Minibinder variants against a DUF302 domain-containing protein

The target is a DUF302 domain-containing protein from Sulfolobales, possibly one domain of a longer chain. Its binding site is a largely helical surface bordered by strand and loop residues.

Target sequence: MVQVLKSKYDFNTTLSKLESSILSHNMRIVSRVNAQENLAKAGFRIGGNYIFEVFRPDFAYRLFQKDLRMGIEPPLRIYVFESGGEVYVEYFKPSEVFSKWGEEEISRELDKIFDDIVGDALT

Starting minibinder, 87 residues: SAAEDNREAERLLAAADFDNPSDDTQREIVEAVIRYALRAGKMSPRKAARGRRRLNEDLASGSKDFDPFWDILMDLIVADGGEYDDN

Here is the predicted structure of the unmutated complex.
């Protein structure tokens, strides 16, 4: 199930707080996608639009030990966008992402970590 | 046993500070992963030696970039039974 939360902070503050929270939960940011910046290079203007692609090496080790085919899913994403003058944070619960593989033990642990990351960032 | 070795590898990974793992922490993790994989029949001794060499080279560089450490670790855990080294 996709989670969508409204941030009480502006876009850039939301990004900064998310980055700090991701790192404080021992999560690696392996890639970033800044669609606002990318589209601006092509001459288009959009609101803030940003993806953190995140990874926890210990959980990846455990997942890959069970089934390497699940390696198609990581890195997982935390998505931030502006809409209607508001800022939103969106992510899939890891358990939803991995349910097609029948994997729920490890992914439920990740659910709590993702919920904590986003909750802490938006407090 | 192989199961005990795998639990040790998991414990070391769960305890690591991925923002700034010490050289000793990185060596411990790689050795635990190799020990498990060798005992479980998932890794050749040649691949183990290559993984150790890559880590030593990275640590000797003095780099604070931990992407190479993760790349080394991923190469080690991708090797399941029947898969051979990538050079």
């Amino acid at each position: 199930m996709v989670q969508v939360l409204k941030s009480k902070y502006d876009f850039n503050t939301t990004l900064s707080k998310l980055e700090s929270s991701i790192l404080s939960h021992n999560m690696r940011i392996v890639s970033r996608v800044n669609a606002q910046e990318n589209l601006a290079k092509a001459g288009f203007r959009i609101g803030g639009n940003y993806i953190f692609e995140v990874f926890r090496p210990d959980f990846a080790y455990r997942l890959f030990q069970k089934d390497l085919r699940m390696g198609i899913e990581p890195p997982l994403r935390i998505y931030v966008f502006e809409s209607g003058g508001e800022v939103y944070v969106e992510y899939f619960k890891p358990s939803e992402v991995f349910s097609k593989w029948g994997e729920e033990e490890i992914s439920r642990e990740l659910d709590k970590i993702f919920d904590d990351i986003v909750g802490d960032a938006l407090t | 046993s192989a199961a005990e070795d795998n639990r040790e590898a998991e414990r070391l990974l769960a305890a690591a500070d991925f923002d700034n793992p010490s050289d000793d922490t990185q060596r411990e993790i790689v050795e635990a992963v190799i020990r498990y994989a060798l005992r479980a029949g998932k890794m050749s001794p040649r691949k183990a030696a290559r993984g150790r060499r890559r880590l030593n080279e990275d640590l000797a560089s003095g780099s604070k970039d931990f992407d190479p450490f993760w790349d080394i670790l991923m190469d080690l855990i991708v090797a399941d039974g029947g898969e051979y080294d990538d050079n």

In the starting design, the first lead, binder helices 1, 2 and 4 surround target Y61. Helix 4 also covers target F55, P57, A60 and F64, while a binder loop lies against target N26 and R28. All structures and changes in binding described here are computed, not measured. Mutations always refer to the binder.

1. F18Q/I77L changes loop residue F18, which contacts target N26, R28, P57 and D58, and helix 4 residue I77, which rests on target Y61 and F64. The predicted outcome, relative to the current lead, is a large loss of binding. The mutant cannot be placed reliably on the target. Glutamine may be a poor substitute for the ring, but the two mutations are not separated.

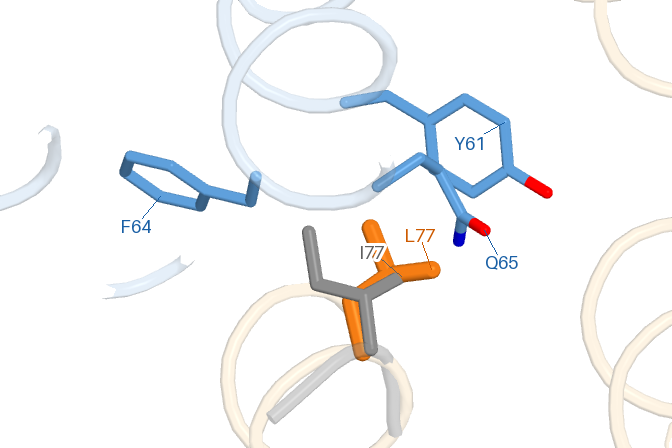
I77L laid onto the lead's pose, with the old side chain gray, the new one orange and target Y61, F64 and Q65 blue. Dashes in these pictures mark polar contacts in a single prediction; the text counts only contacts that most of the models share.

2. Y36L replaces a helix 2 tyrosine that only grazes target Y61 and Q65. The prediction is far worse binding. No dependable bound arrangement emerges. Such light contacts do not explain the effect, although the ring may help support the binder's own fold.

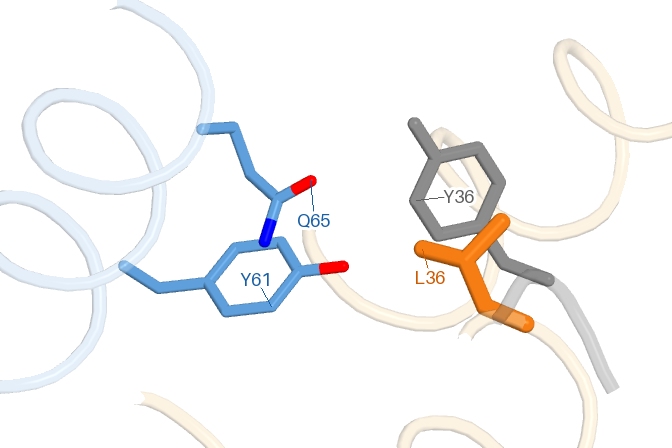
Y36L beside target Y61 and Q65.

3. A9L/E10D/F18L/I77N alters A9 and E10 in helix 1, both against target Y61, with E10 also reaching target R62. It also replaces the F18 ring over target P57, and I77 on target Y61 and F64. Computed affinity falls sharply. The binder's position becomes uncertain; crowding at 9 and lost nonpolar surface at 18 and 77 are all possible causes.

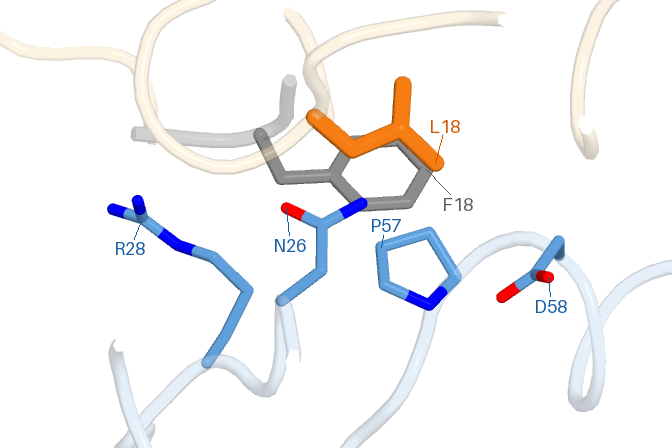
F18L overlaid on the lead's pose, with target N26, R28, P57 and D58.

4. L13N puts an amide in place of the helix 1 leucine that lies against target D58 and Y61. Modelled target engagement is greatly reduced, and the complex is poorly defined. Asparagine is polar and less suited to helices, so it probably weakens both the cover over Y61 and the helix that provides it.

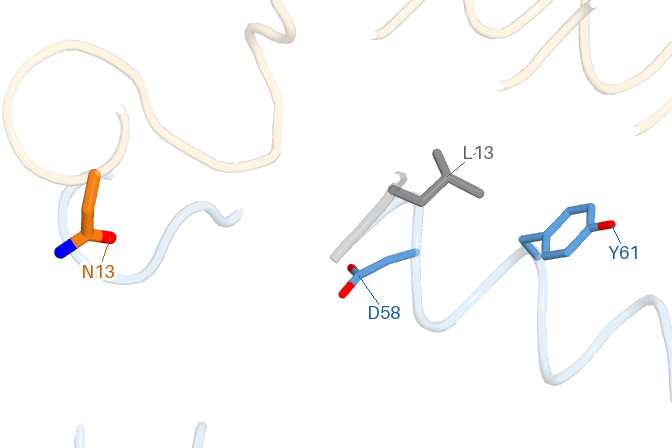
L13N overlaid on the lead's pose, with target D58 and Y61.

5. F18K/M74R introduces positive charges at F18, next to target R28 and P57, and at M74 in helix 4, which contacts target F64. The mutant is predicted to bind far worse and has no reliable placement. Repulsion from R28 or burial of a charge against F64 could be responsible.

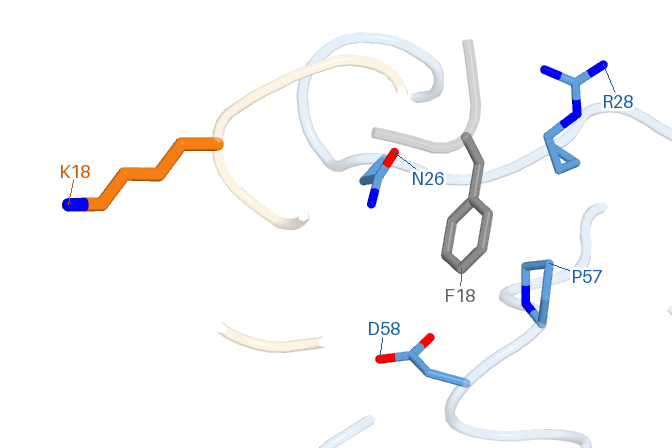
F18K overlaid on the lead's pose, with target N26, R28, P57 and D58.

6. D17F/I77V replaces a loop aspartate that brushes target N26 and shortens the isoleucine on target Y61 and F64. Against the current lead, the expected result is a large loss of binding. New contacts cannot be assigned with confidence. Valine may underfill its space, or phenylalanine may disturb the loop.

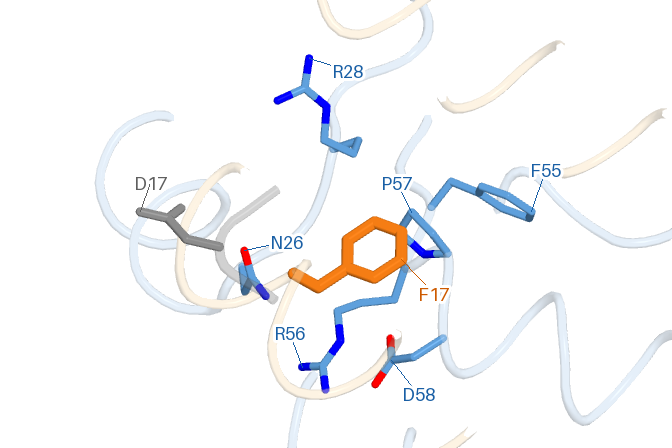
D17F overlaid on the lead's pose, with target N26, R28 and F55 through D58.

7. A16H enlarges a loop alanine whose backbone forms a hydrogen bond with target N26. The prediction is worse binding, by a smaller margin than for the preceding mutants. The bound geometry is again uncertain. Because the original contact uses the backbone, histidine may act indirectly through the shape of the loop.

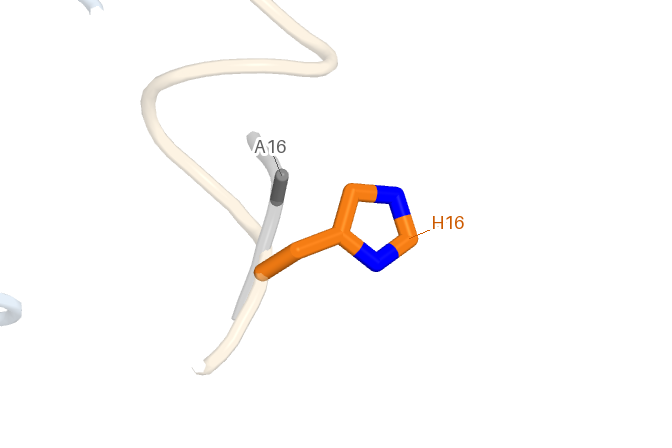
A16H, with no target residue near enough to be drawn.

8. L13H/Y36T changes the leucine on target D58 and Y61 together with the tyrosine at the fringe of target Y61 and Q65. Predicted affinity drops steeply, and no trustworthy complex results. Together with mutants 2 and 4, this suggests a preference for a nonpolar residue at 13 and a ring at 36.

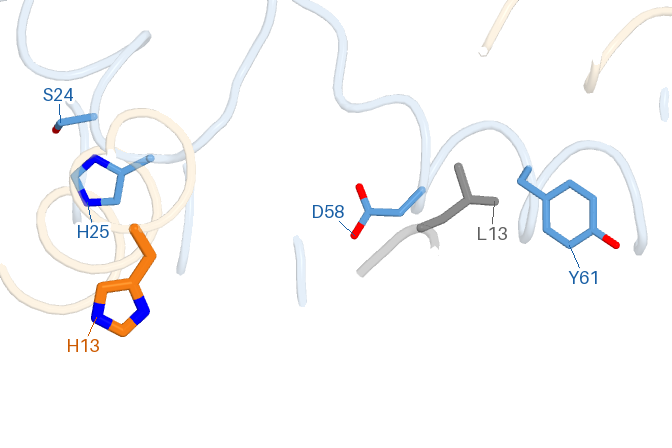
L13H overlaid on the lead's pose, with target S24, H25, D58 and Y61.

9. F18W/Y36F enlarges the loop ring that contacts target N26, R28, P57 and D58, and removes the hydroxyl from the tyrosine near target Y61 and Q65. Modelled engagement improves, and this mutant becomes the current lead. W18 keeps the backbone hydrogen bond to N26 and adds one to R28, while its packing narrows to N26 and P57. F36 remains peripheral. Binder F66 gains contact with target P57, and binder I77 loses target F64. The added hydrogen bond may anchor the loop, though neither mutation is tested alone.

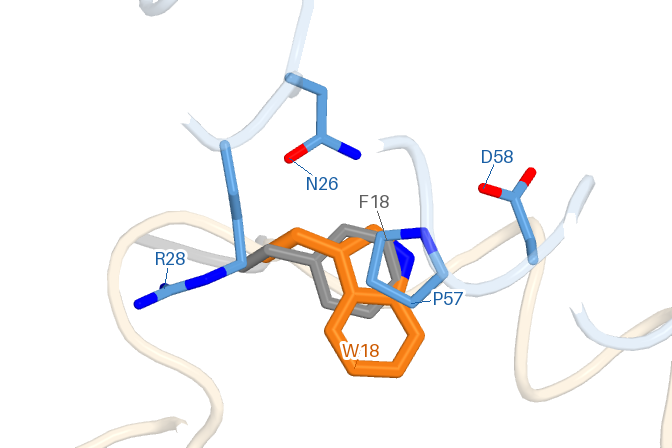
F18W with target N26, R28, P57 and D58.

10. F36Y/F66L/W70M/D80A restores the tyrosine near target Y61 and Q65 and changes three helix 4 residues. Of these, F66 contacts target R28 and P57, W70 covers target F55, P57 and A60, and D80 has no persistent partner. The mutant is predicted to bind far better, and all four mutations carry forward. Y36 now presses against Q65 and M70 against R28 and P57, while L66 skims R28 and A80 skims Y61 and Q65. Binder N6, W18 and L73 gain packing against target Y61, R56 and P57, respectively, and binder V78 loses target L68. Smaller side chains may let helix 4 settle more closely, but no single mutation can be credited.

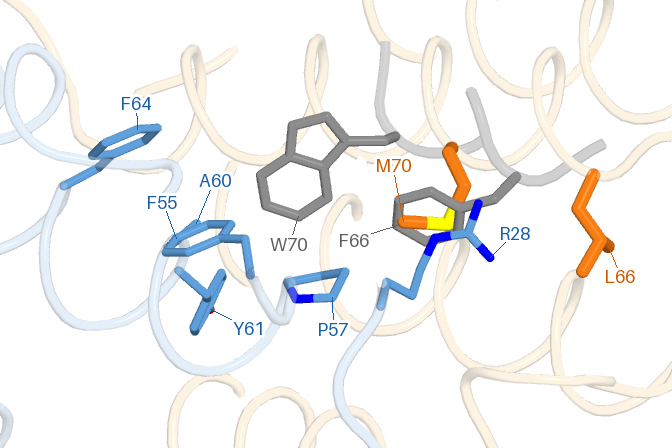
W70M and F66L with target R28, F55, P57, A60, Y61 and F64.

11. D19I replaces a loop aspartate in marginal contact with target L23 and N26. The computed outcome is a gain in binding, making this mutant the current lead. I19 nestles against target L23, N26, M27 and R28. A branched hydrocarbon probably suits the nonpolar parts of this patch better than a carboxylate, which is costly to remove from water.

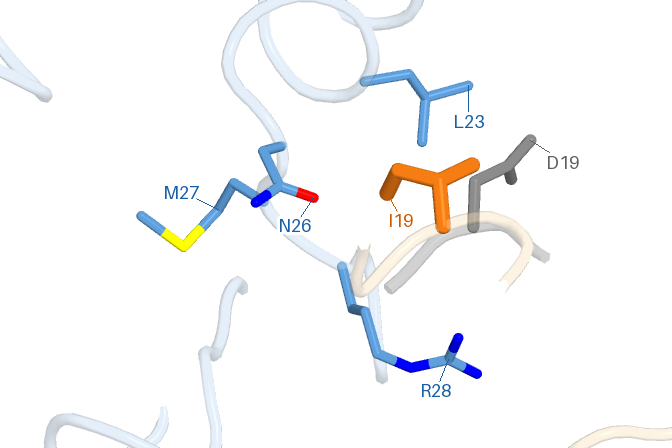
D19I with target L23, N26, M27 and R28.

12. V33Y/V78E changes two valines, V33 in helix 2 against target Y61 and V78 in helix 4 against target F64. The prediction is far worse binding. Both new residues keep those partners, but binder N6 and A9 lose their packing against Y61, and binder I19 loses target M27. A new salt bridge between binder D67 and target R28 does not compensate. Tyrosine may crowd helix 1 away from Y61, and glutamate is probably ill suited to F64.

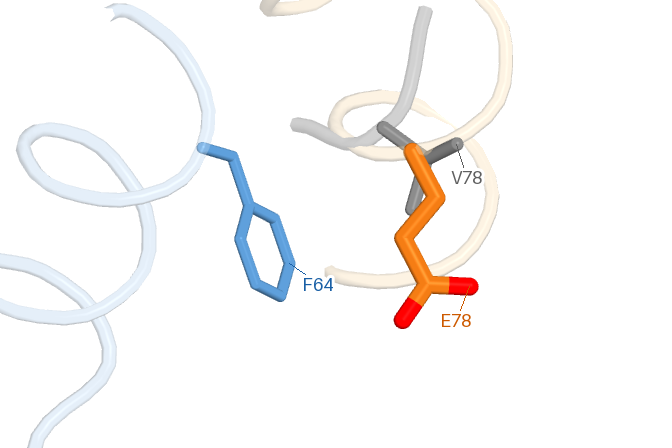
V78E beside target F64.

13. N6M/W18Y/D67Q/I77F alters N6, which hydrogen-bonds to target Y61 and Q65, and W18, whose backbone bonds to target N26 and R28. It also changes D67, just within reach of R28, and I77, seated on target P57, Y61 and F64. Expected affinity goes down sharply. The binder shifts, leaving M6, Q67 and F77 without lasting contacts. Y18 touches R28 and P57 but lacks the backbone bonds, and binder I19 loses target M27 and R28. Lost hydrogen bonds and added bulk at 77 may both contribute.

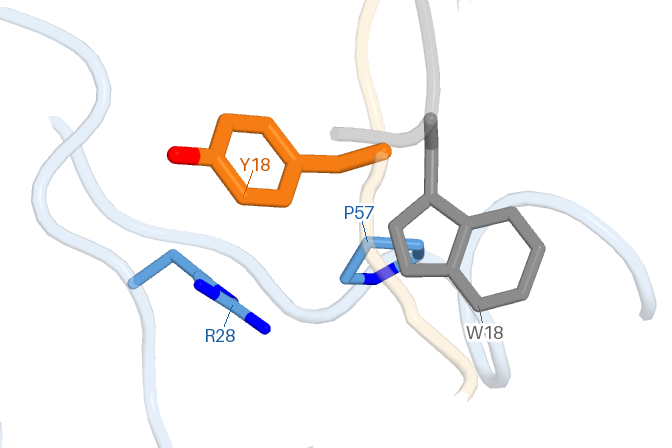
W18Y with target R28 and P57, the old binder laid onto the new pose.

14. N6I/A9L/L66Q/I77W changes N6 and A9, both on target Y61, along with L66 on target R28 and I77 on target P57, Y61 and F64. Predicted engagement is much reduced relative to the current lead. I6, L9 and Q66 only graze their partners, and W77 retains Y61 alone. Binder E10 loses target Y61 and R62, while binder W18 trades target R56 for D58. The bulkier residues plausibly push helix 1 off Y61.

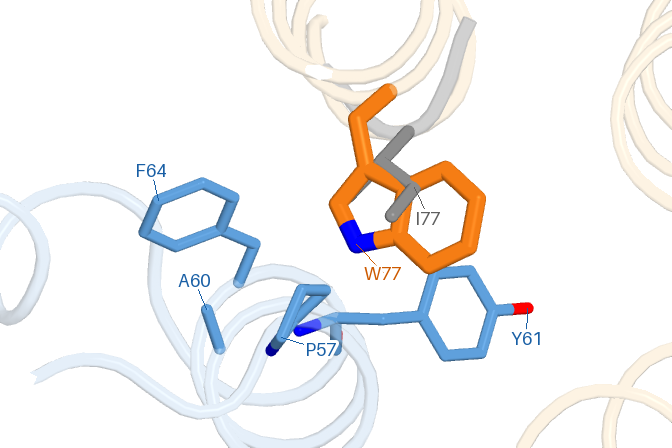
I77W with target P57, A60, Y61 and F64.

15. A80V enlarges a helix 4 alanine that lightly touches target Y61 and Q65. The mutant is predicted to bind about as well as the current lead and is not carried forward. V80 makes fuller contact with both residues, and binder I77 gains target A60. However, binder N6 and Y36 lose packing against Y61 and Q65, respectively, so the changes appear to cancel.

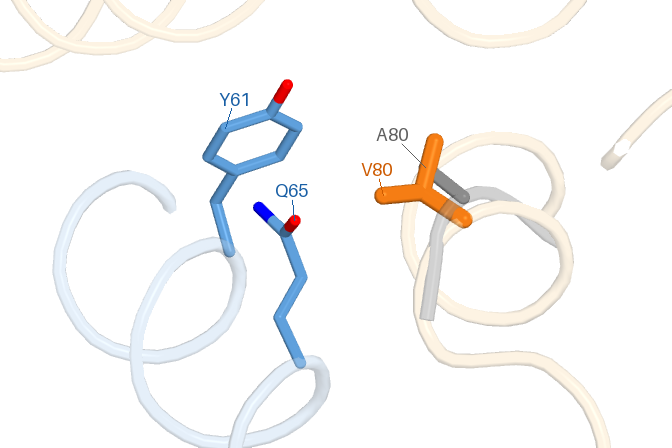
A80V beside target Y61 and Q65.

16. L66R/I77K places positive charges at L66, which contacts target R28, and I77, which contacts target P57, Y61 and F64. The modelled outcome is a large loss of binding. R66 has no stable partner, and K77 keeps only F64. Binder W18, I19 and Y36 lose packing against target R56, R28 and Q65, respectively, although binder D67 forms a salt bridge with R28 and binder A80 gains Q65. Repulsion near R28 and a charge on a nonpolar patch are both plausible causes.

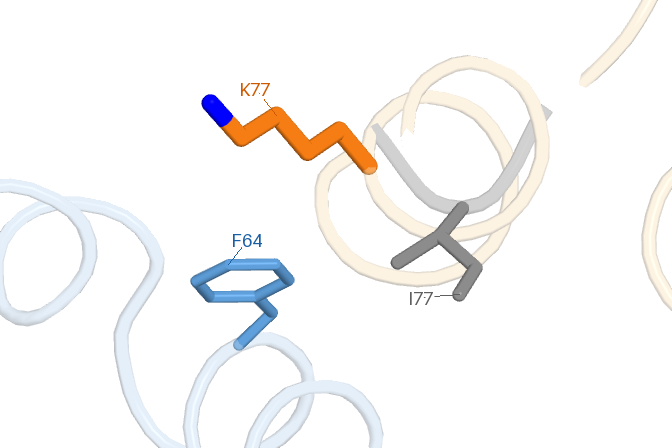
I77K with target F64, the old binder laid onto the new pose.

The best design in the series is mutant 11, which differs from the start by F18W/D19I/F66L/W70M/D80A. It is predicted to bind far better than the starting design, and its interface is modelled with confidence.

Final sequence: SAAEDNREAERLLAAADWINPSDDTQREIVEAVIRYALRAGKMSPRKAARGRRRLNEDLASGSKDLDPFMDILMDLIVAAGGEYDDN

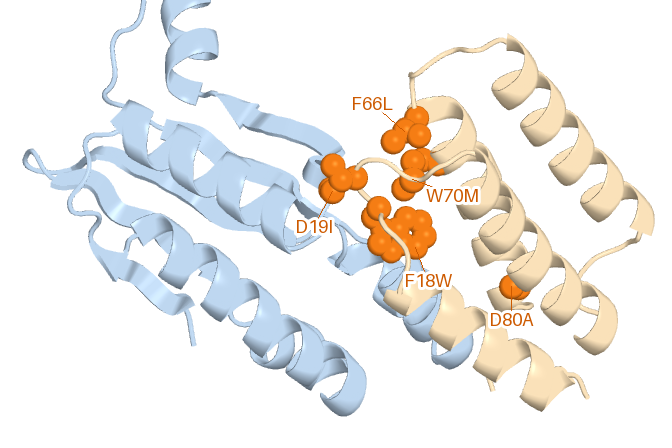
The whole final complex, with the target pale blue, the binder pale orange and side chains that differ from the start as orange spheres.

The predictions favor a binder that holds target N26 and R28 with a loop and covers target P57, Y61 and F64 with closely fitted, mostly nonpolar side chains. In the binder loop, they favor a small A16, tryptophan at 18 with its backbone hydrogen bonds, and isoleucine at 19, the only gain traced to a single mutation. Around target Y61 and Q65, the preferred binder residues are a hydrogen-bonding N6, compact A9 and V33, E10, a nonpolar L13 and an aromatic ring at 36. Along helix 4, they are the medium-sized nonpolar L66, M70, L73, M74, I77 and V78, with alanine or valine at 80.

The predictions disfavor polar residues at binder position 13, loss of the ring at 18 or 36, extra bulk around target Y61, and charges facing target F64. Every mutant that replaces binder I77 fares far worse, but each carries other mutations too, so this preference, like most of those above, is inferred from combinations.